The starting design was a 124-residue nanobody set against the strands of its target, a FeoA domain protein.

Target sequence: MHKEAALSSLSEGGKGSIKSISADGPMRDRLRSLGLIEGCTVECLHKGPSGGIAAYLICGAVIAIRREDADKIIAEICDESQISP

Starting sequence: QVQLQESGGGLVQAGGSLRLSCAASGRTSSILTMGWFRQAPGKEREFVATVNWSSGRPVYADFVKGRFTLSRDNAKNMVYLQMNSLKPEDTAVYYCGAIDYDDDYGDGRPKQYWGQGTQVTVSS

Predicted structure:
């Protein structure tokens, strides 16, 4: 039913919750200061034209995250059809 | 470098309609998404709707489905929120928000911009 995948793997409209953040210390601190904590709901709203950046709805806030950072955020995803390869 | 200006708020009876507008000015060539949030008294700001600027694809919060329609005019850098079947619980300050993926300021981080908000009040 539930699957863990990188936040960057969500397609537009994909939903889940933040499970863990494995980014390095400075990036982790920045994300937490923006309100990204374990258990926060997440939805991928839009991806940029090149795929290098996307906007996410995380605990009610819209936050843009570069792909390289989103690769290091693990989300629990309820619907596997929302994961892109 | 992006400025956002909302308009179209006001007082309306339950069941009525309003159309909100948001104009973006300044450096708008790299907007990723643009849309609407709202904040009711005593509550956290919550997502209403956004549009992917390149594709035109909108995303709506679950509570909006069927009542609000988001549209855009790329030539004018405008986003519109048509709000129908308004309820008293829709009363809030509505904020236009935009996210820019250009990193001209040198750190590669996207920039997020907010307007000043427009009040929507729905009376019963």
């Amino acid at each position: 039913m539930h699957k863990e995948a990188a936040l960057s793997s969500l397609s537009e409209g994909g939903k889940g919750s933040i499970k863990s953040i494995s980014a390095d210390g400075p990036m982790r601190d920045r994300l937490r200061s923006l309100g990204l904590i374990e258990g926060c709901t997440v939805e991928c709203l839009h991806k940029g034209p090149s795929g290098g950046i996307a906007a996410y709805l995380i605990c009610g806030a819209v936050i843009a995250i570069r792909r390289e950072d989103a690769d290091k955020i693990i989300a629990e995803i309820c619907d596997e059809s929302q994961i892109s390869p | 470098q992006v400025q956002l200006q909302e308009s179209g708020g006001g007082l309306v009876q339950a069941g009525g309609s309003l159309r909100l507008s948001c104009a973006a000015s300044g450096r708008t060539s790299s907007i990723l998404t643009m849309g609407w949030f709202r904040q009711a008294p005593g509550k956290e700001r919550e997502f209403v709707a956004t549009v992917n600027w390149s594709s035109g694809r909108p995303v709506y919060a679950d509570f909006v489905k069927g009542r609000f329609t988001l549209s855009r005019d790329n030539a004018k850098n405008m986003v519109y929120l048509q709000m129908n079947s308004l309820k008293p619980e829709d009363t809030a300050v509505y904020y236009c928000g935009a996210i820019d993926y250009d990193d001209d300021y040198g750190d590669g981080r996207p920039k997020q911009y907010w307007g000043q908000g427009t009040q929507v009040t729905v009376s019963s």

Residues are numbered sequentially along each chain, not by an antibody convention. Binder T33, T50, N52 and V59 gathered around target H46, while binder R57 and D62 formed salt bridges with target E12 and K15. Framework residues F37 and F47 covered target L45, L57 and V62, and CDR3 reached target P49, I53, V62 and A64. All structures and binding effects were computed, not measured. Each variant was built on and compared with the best design so far, called the reference.

## Variant 1

N to Q at position 52 altered a CDR2 residue that hydrogen-bonded to target E12, H46 and K47. The prediction was reduced binding. No reliable pose emerged, but glutamine's extra methylene may have carried the amide past its partners.

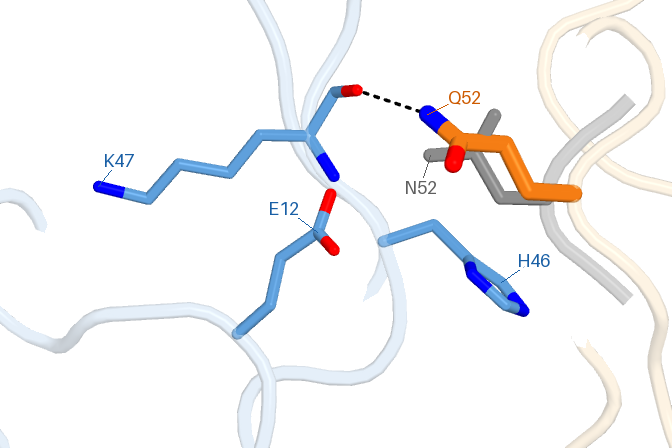
N to Q at position 52, with the old side chain gray, the new one orange and target E12, H46 and K47 blue. Dashes in these pictures mark polar contacts in a single prediction; a bond that most other predictions lack is treated as absent in the text.

## Variant 2

R to K at position 57 and V to T at position 59 changed the salt-bridge partner of target E12 and a valine resting on target L45 and H46. Predicted target engagement fell relative to the reference. The pose was uncertain, and either lysine's shorter reach or threonine's polarity could have been responsible.

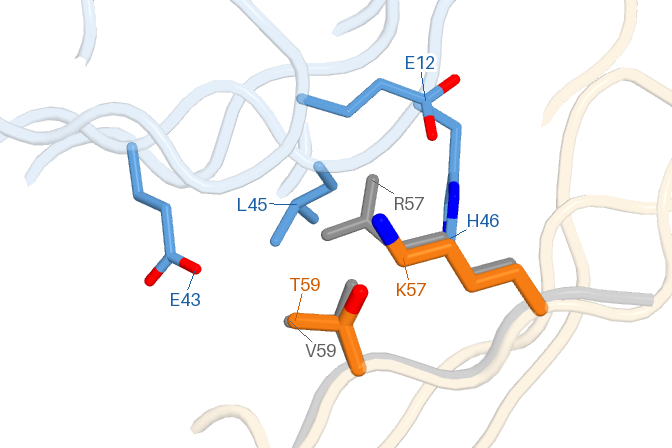
R to K at position 57 and V to T at position 59, overlaid on the reference pose near target E12, L45 and H46.

## Variant 3

N to A at position 52 and V to W at position 59 replaced two neighbours of target H46. This variant was predicted to bind far more loosely and could not be placed reliably. Alanine cannot form side-chain hydrogen bonds, and tryptophan may have crowded the site.

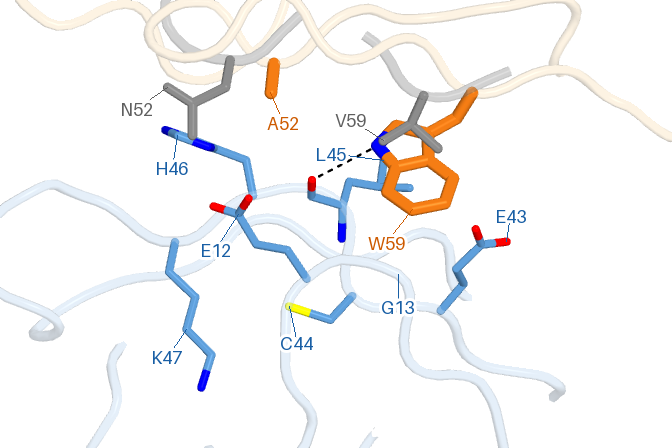
N to A at position 52 and V to W at position 59, with target E12, L45, H46 and K47.

## Variant 4

T to H at position 33 changed a CDR1 residue that touched and hydrogen-bonded to target H46. Computed binding deteriorated. The new contacts were unresolved, though an imidazole ring may have been too bulky beside the target's histidine.

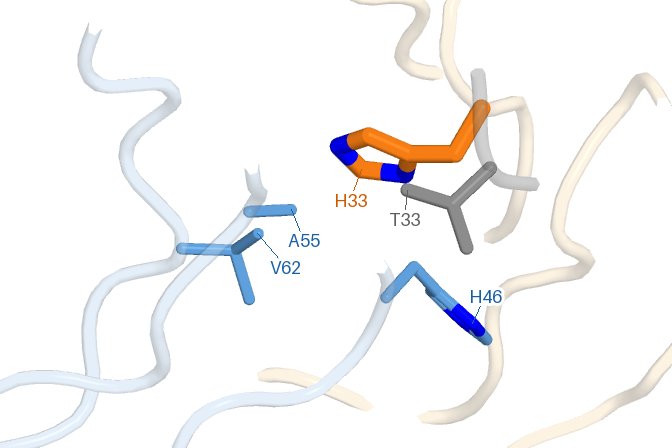
T to H at position 33, with target H46, A55 and V62.

## Variant 5

R to Y at position 57 removed the charge paired with target E12, and G to A at position 108 altered a CDR3 residue without persistent contacts. With both mutations, expected binding went down. No dependable pose was obtained; loss of the salt bridge was a plausible cause but was not isolated.

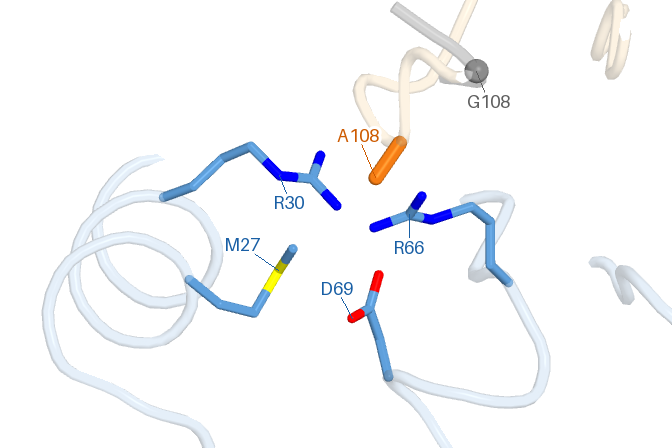
G to A at position 108, overlaid on the reference pose near target M27, R30, R66 and D69.

## Variant 6

L to I at position 32 and I to L at position 99 exchanged isomers, the first against target A54 and A55, the second against target V62. The calculation indicated reduced binding. The pose was unsettled, but since size and hydrophobicity hardly changed, side-chain shape probably mattered at one or both sites.

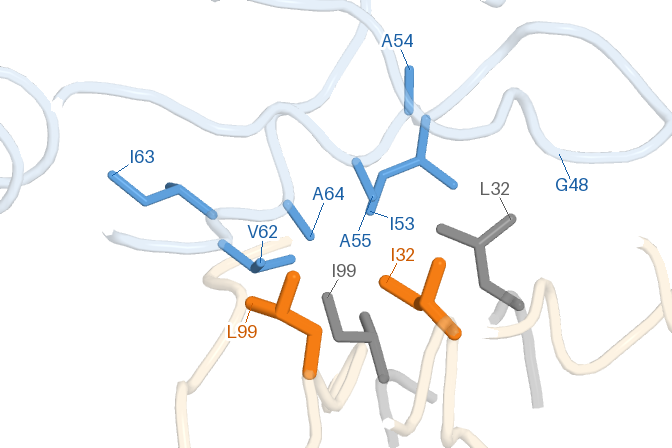
L to I at position 32 and I to L at position 99, with target A54, A55, V62 and A64.

## Variant 7

N to F at position 52 and V to N at position 59 replaced a hydrogen-bonding and a nonpolar partner of target H46. Modelled engagement dropped far below the reference, with no clear pose. Reversing the polarity of both positions may have mismatched them with the target surface.

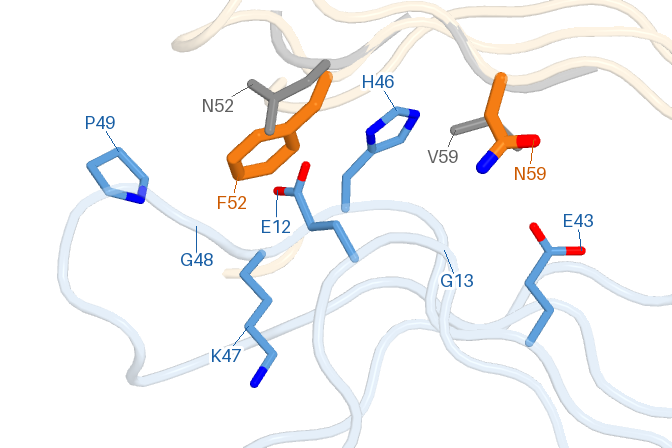
N to F at position 52 and V to N at position 59, overlaid on the reference pose near target E12, H46 and K47.

## Variant 8

T to D at position 50 changed a hydrogen-bond partner of target H46, and Y to H at position 101 changed a ring lying against target P49 and I53. The variant was predicted to bind much more weakly. Its placement was uncertain, and a partly buried carboxylate or the smaller ring could have contributed.

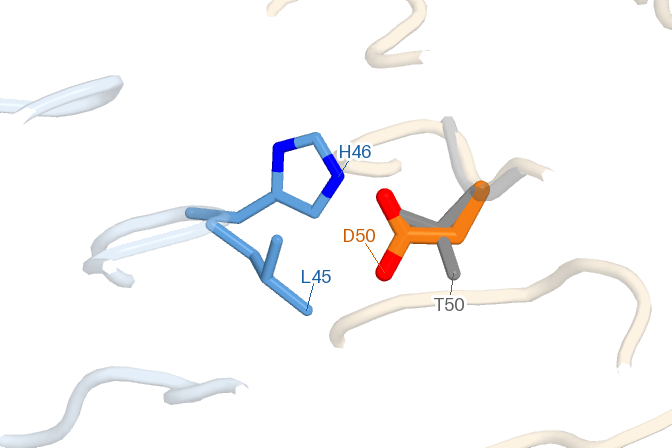
T to D at position 50, overlaid on the reference pose near target L45 and H46.

## Variant 9

N to H at position 52 replaced the asparagine linking target E12, H46 and K47. Predicted binding worsened, and no trustworthy pose resulted. Histidine can donate and accept hydrogen bonds, but its ring probably could not reproduce the amide's geometry.

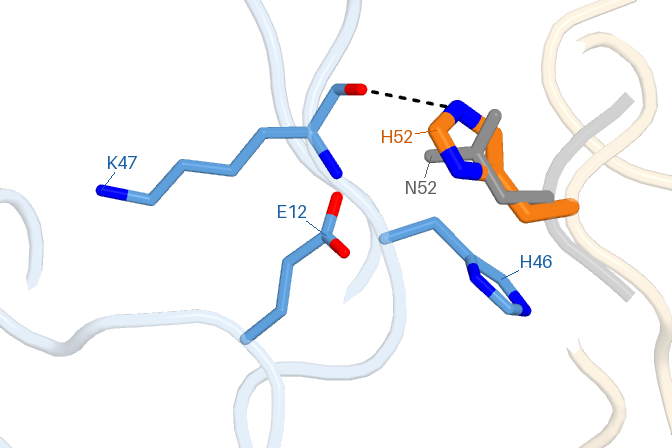
N to H at position 52, with target E12, H46 and K47.

## Variant 10

T to V at position 33 altered a hydrogen-bond partner of target H46, and Y to F at position 105 altered a CDR3 residue with no lasting contact. With these mutations, computed binding went up, and the variant became the reference.

Binder V33 still lay against target H46 without the hydrogen bond, while binder F105 made no consistent contact. Binder L32 gained contact with target I53, and binder S54 with target P49. Valine keeps threonine's branched shape without a hydroxyl that must shed water, which may have helped, although the two mutations were not separated.

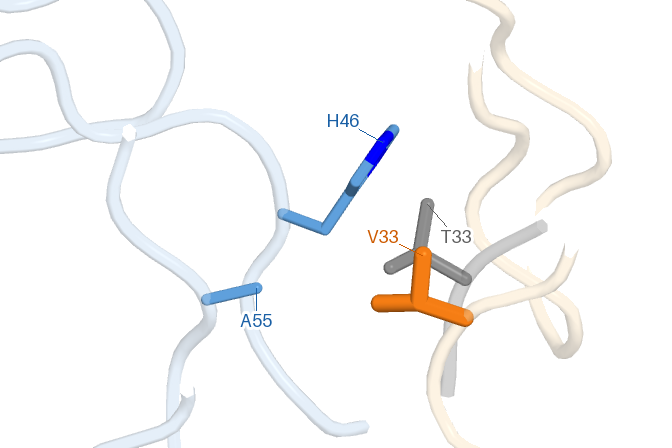
T to V at position 33, with target H46 and A55.

## Variant 11

N to T at position 52 shortened the residue bonded to target H46 and K47. The prediction was a large loss of binding. No pose was well defined, but threonine's hydroxyl probably could not span the partners that the amide reached.

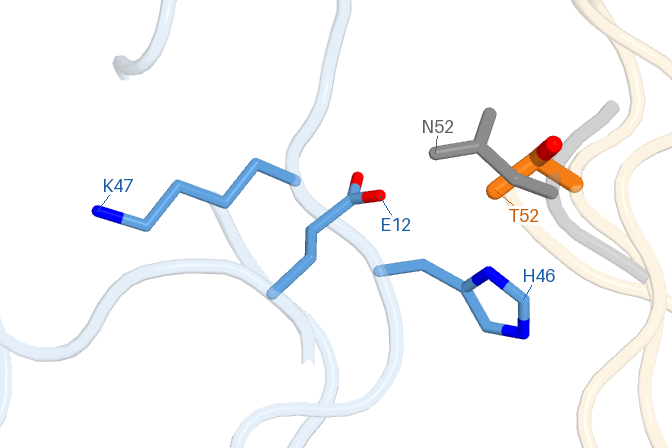
N to T at position 52, with target E12, H46 and K47.

## Variant 12

T to H at position 50 replaced a CDR2 residue hydrogen-bonded to target H46. Predicted engagement was greatly reduced relative to the reference. In the absence of a reliable pose, disruption of that bond was only a possible explanation.

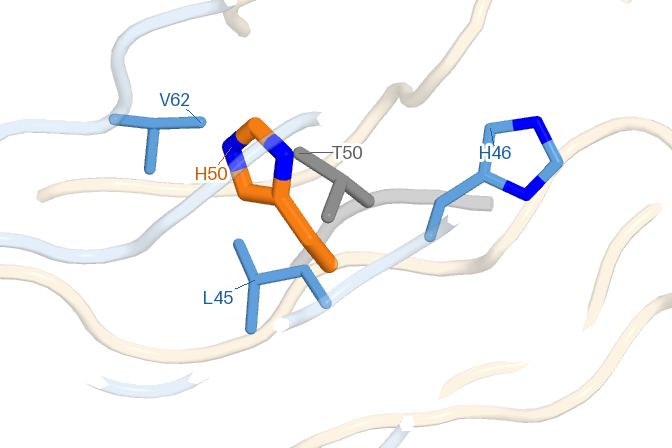
T to H at position 50, with target L45, H46 and V62.

## Variant 13

T to Y at position 50 changed the same partner of target H46, and V to G at position 59 removed the side chain covering target L45 and H46. The variant was expected to bind more loosely.

Binder Y50 hydrogen-bonded to target E43 and leaned on target L45, whereas binder G59 had no stable contact. Binder V33 and N52 traded contacts with target H46 for ones with target L45, binder F47 lost that leucine, and binder L32 reached target H46. The new contacts apparently did not compensate for the disturbed arrangement around the histidine.

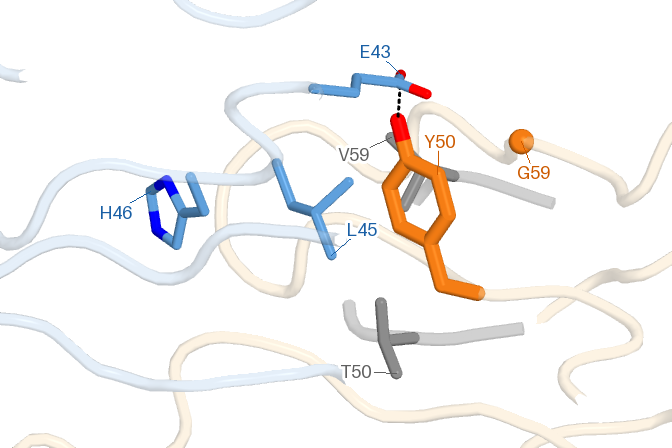
T to Y at position 50 and V to G at position 59, with target E43, L45 and H46.

## Variant 14

V to N at position 59, made alone, replaced the valine against target L45 and H46. Modelled binding deteriorated sharply. Binder N59 kept contact with target L45 but lost target H46, suggesting that this site favored a nonpolar group covering both.

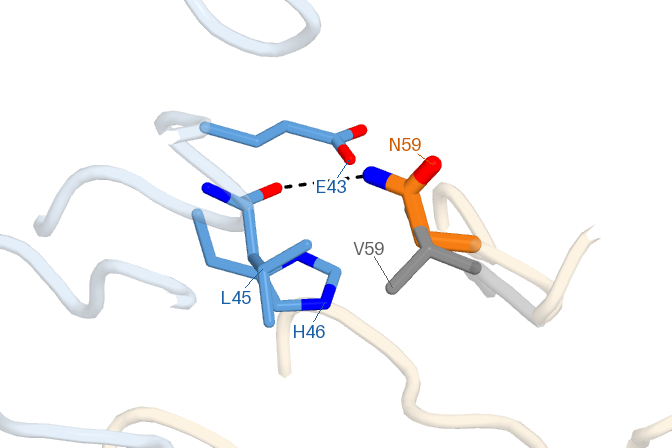
V to N at position 59, with target E43, L45 and H46.

## Variant 15

V to N at position 33 changed a contact with target H46, and G to Y at position 108 enlarged a residue that only grazed target R66. With both in place, predicted binding went down steeply. The pose was undetermined; added polarity at 33 or lost backbone freedom at 108 could have been the cause.

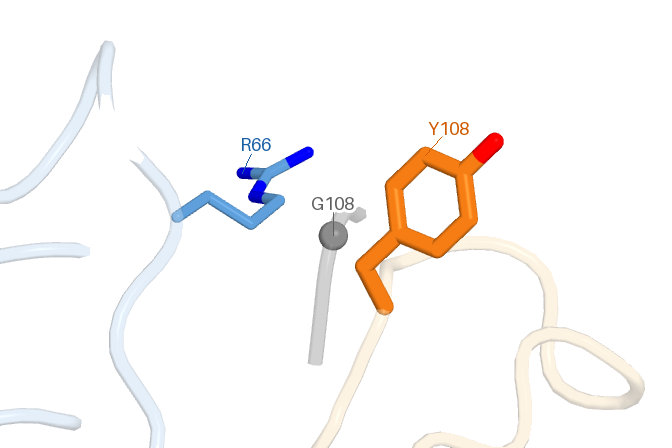
G to Y at position 108, with target R66.

## Variant 16

L to W at position 32 enlarged the residue against target I53 and A54, and V to I at position 33 enlarged the one against target H46. The prediction was essentially unchanged binding, and the reference was retained.

Binder W32 spread over target H46, K47, G48, I53, A54 and A55, and binder I33 stayed on target H46, but binder S54 lost target P49. The broader contact may have been offset by the cost of accommodating larger side chains.

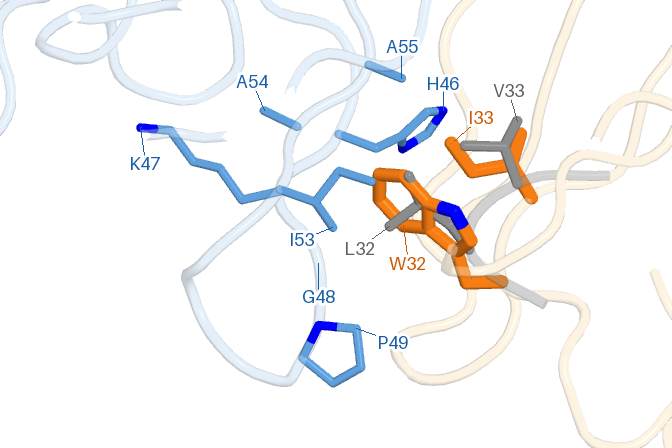
L to W at position 32 and V to I at position 33, with target H46 to P49 and I53 to A55.

## Variant 17

L to F at position 32 replaced the leucine against target I53 and A54. This variant was predicted to bind more tightly and became the reference.

Binder F32 kept those contacts and added target H46, K47, G48 and A55. A flat phenyl ring probably suited the shallow surface left by glycine and alanines. Tryptophan had reached the same residues, so reach alone did not explain the gain, and the accompanying mutation at 33 clouded that comparison.

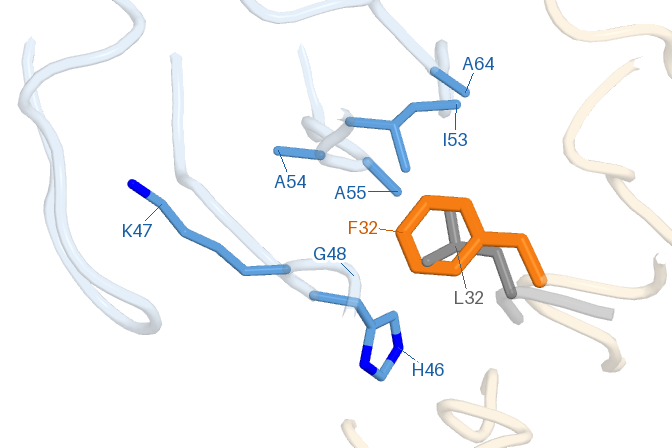
L to F at position 32, with target H46 to G48 and I53 to A55.

## Variant 18

D to F at position 107 and K to I at position 111 replaced two charged CDR3 residues, the first just brushing target R66 and the second without regular contact. Computed binding improved, and both mutations were kept.

Binder F107 settled against target helix residues P26, M27 and R30, and binder I111 against target V62. The backbone of binder G108 hydrogen-bonded to target R30, and binder R109 formed a main-chain hydrogen bond with target A64. Binder P110 moved from target A64 to L34, while binder S54 lost target P49. The nonpolar side chains probably seated the loop between helix and strand, although their separate contributions were unknown.

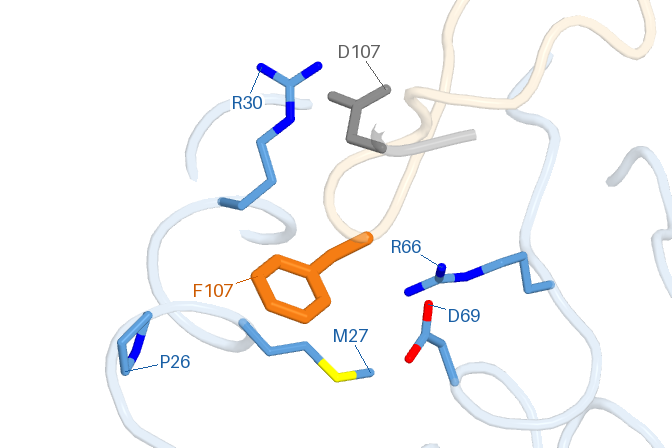
D to F at position 107, with the earlier binder overlaid on the new pose near target P26, M27, R30 and R66.

## Final design and target preferences

The best design was variant 18, which carried F32, V33, F105, F107 and I111. Its interface was modelled with confidence, and its predicted binding was far better than that of the starting design.

Final sequence: QVQLQESGGGLVQAGGSLRLSCAASGRTSSIFVMGWFRQAPGKEREFVATVNWSSGRPVYADFVKGRFTLSRDNAKNMVYLQMNSLKPEDTAVYYCGAIDYDDDFGFGRPIQYWGQGTQVTVSS

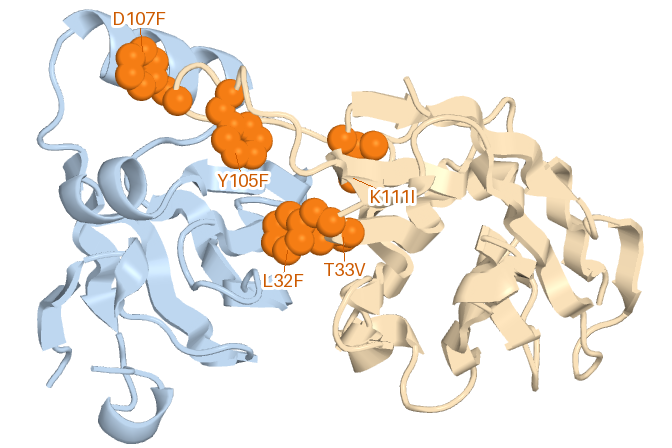
The final complex, with the target pale blue, the binder pale orange and side chains that differ from the start as orange spheres.

The predictions favored a binder that enclosed target H46 with a phenyl ring at 32, compact nonpolar side chains at 33 and 59, and hydrogen bonds from T50 and N52. They also favored a nonpolar pair in CDR3, with an aromatic at 107 against the target helix and an aliphatic at 111 against target V62. Binder F37, F47, I99 and Y101 supplied further packing, and binder R57 and D62 kept their salt bridges with target E12 and K15.

The predictions disfavored every variant that replaced binder T50, N52 or V59, including the conservative glutamine at 52, and they disfavored histidine at 33. Replacing binder R57 or G108 also accompanied losses, though only in paired mutations. Overall, the favored approach was to preserve the CDR2 contacts around target H46 and extend well-fitted hydrophobic packing from CDR1 and CDR3.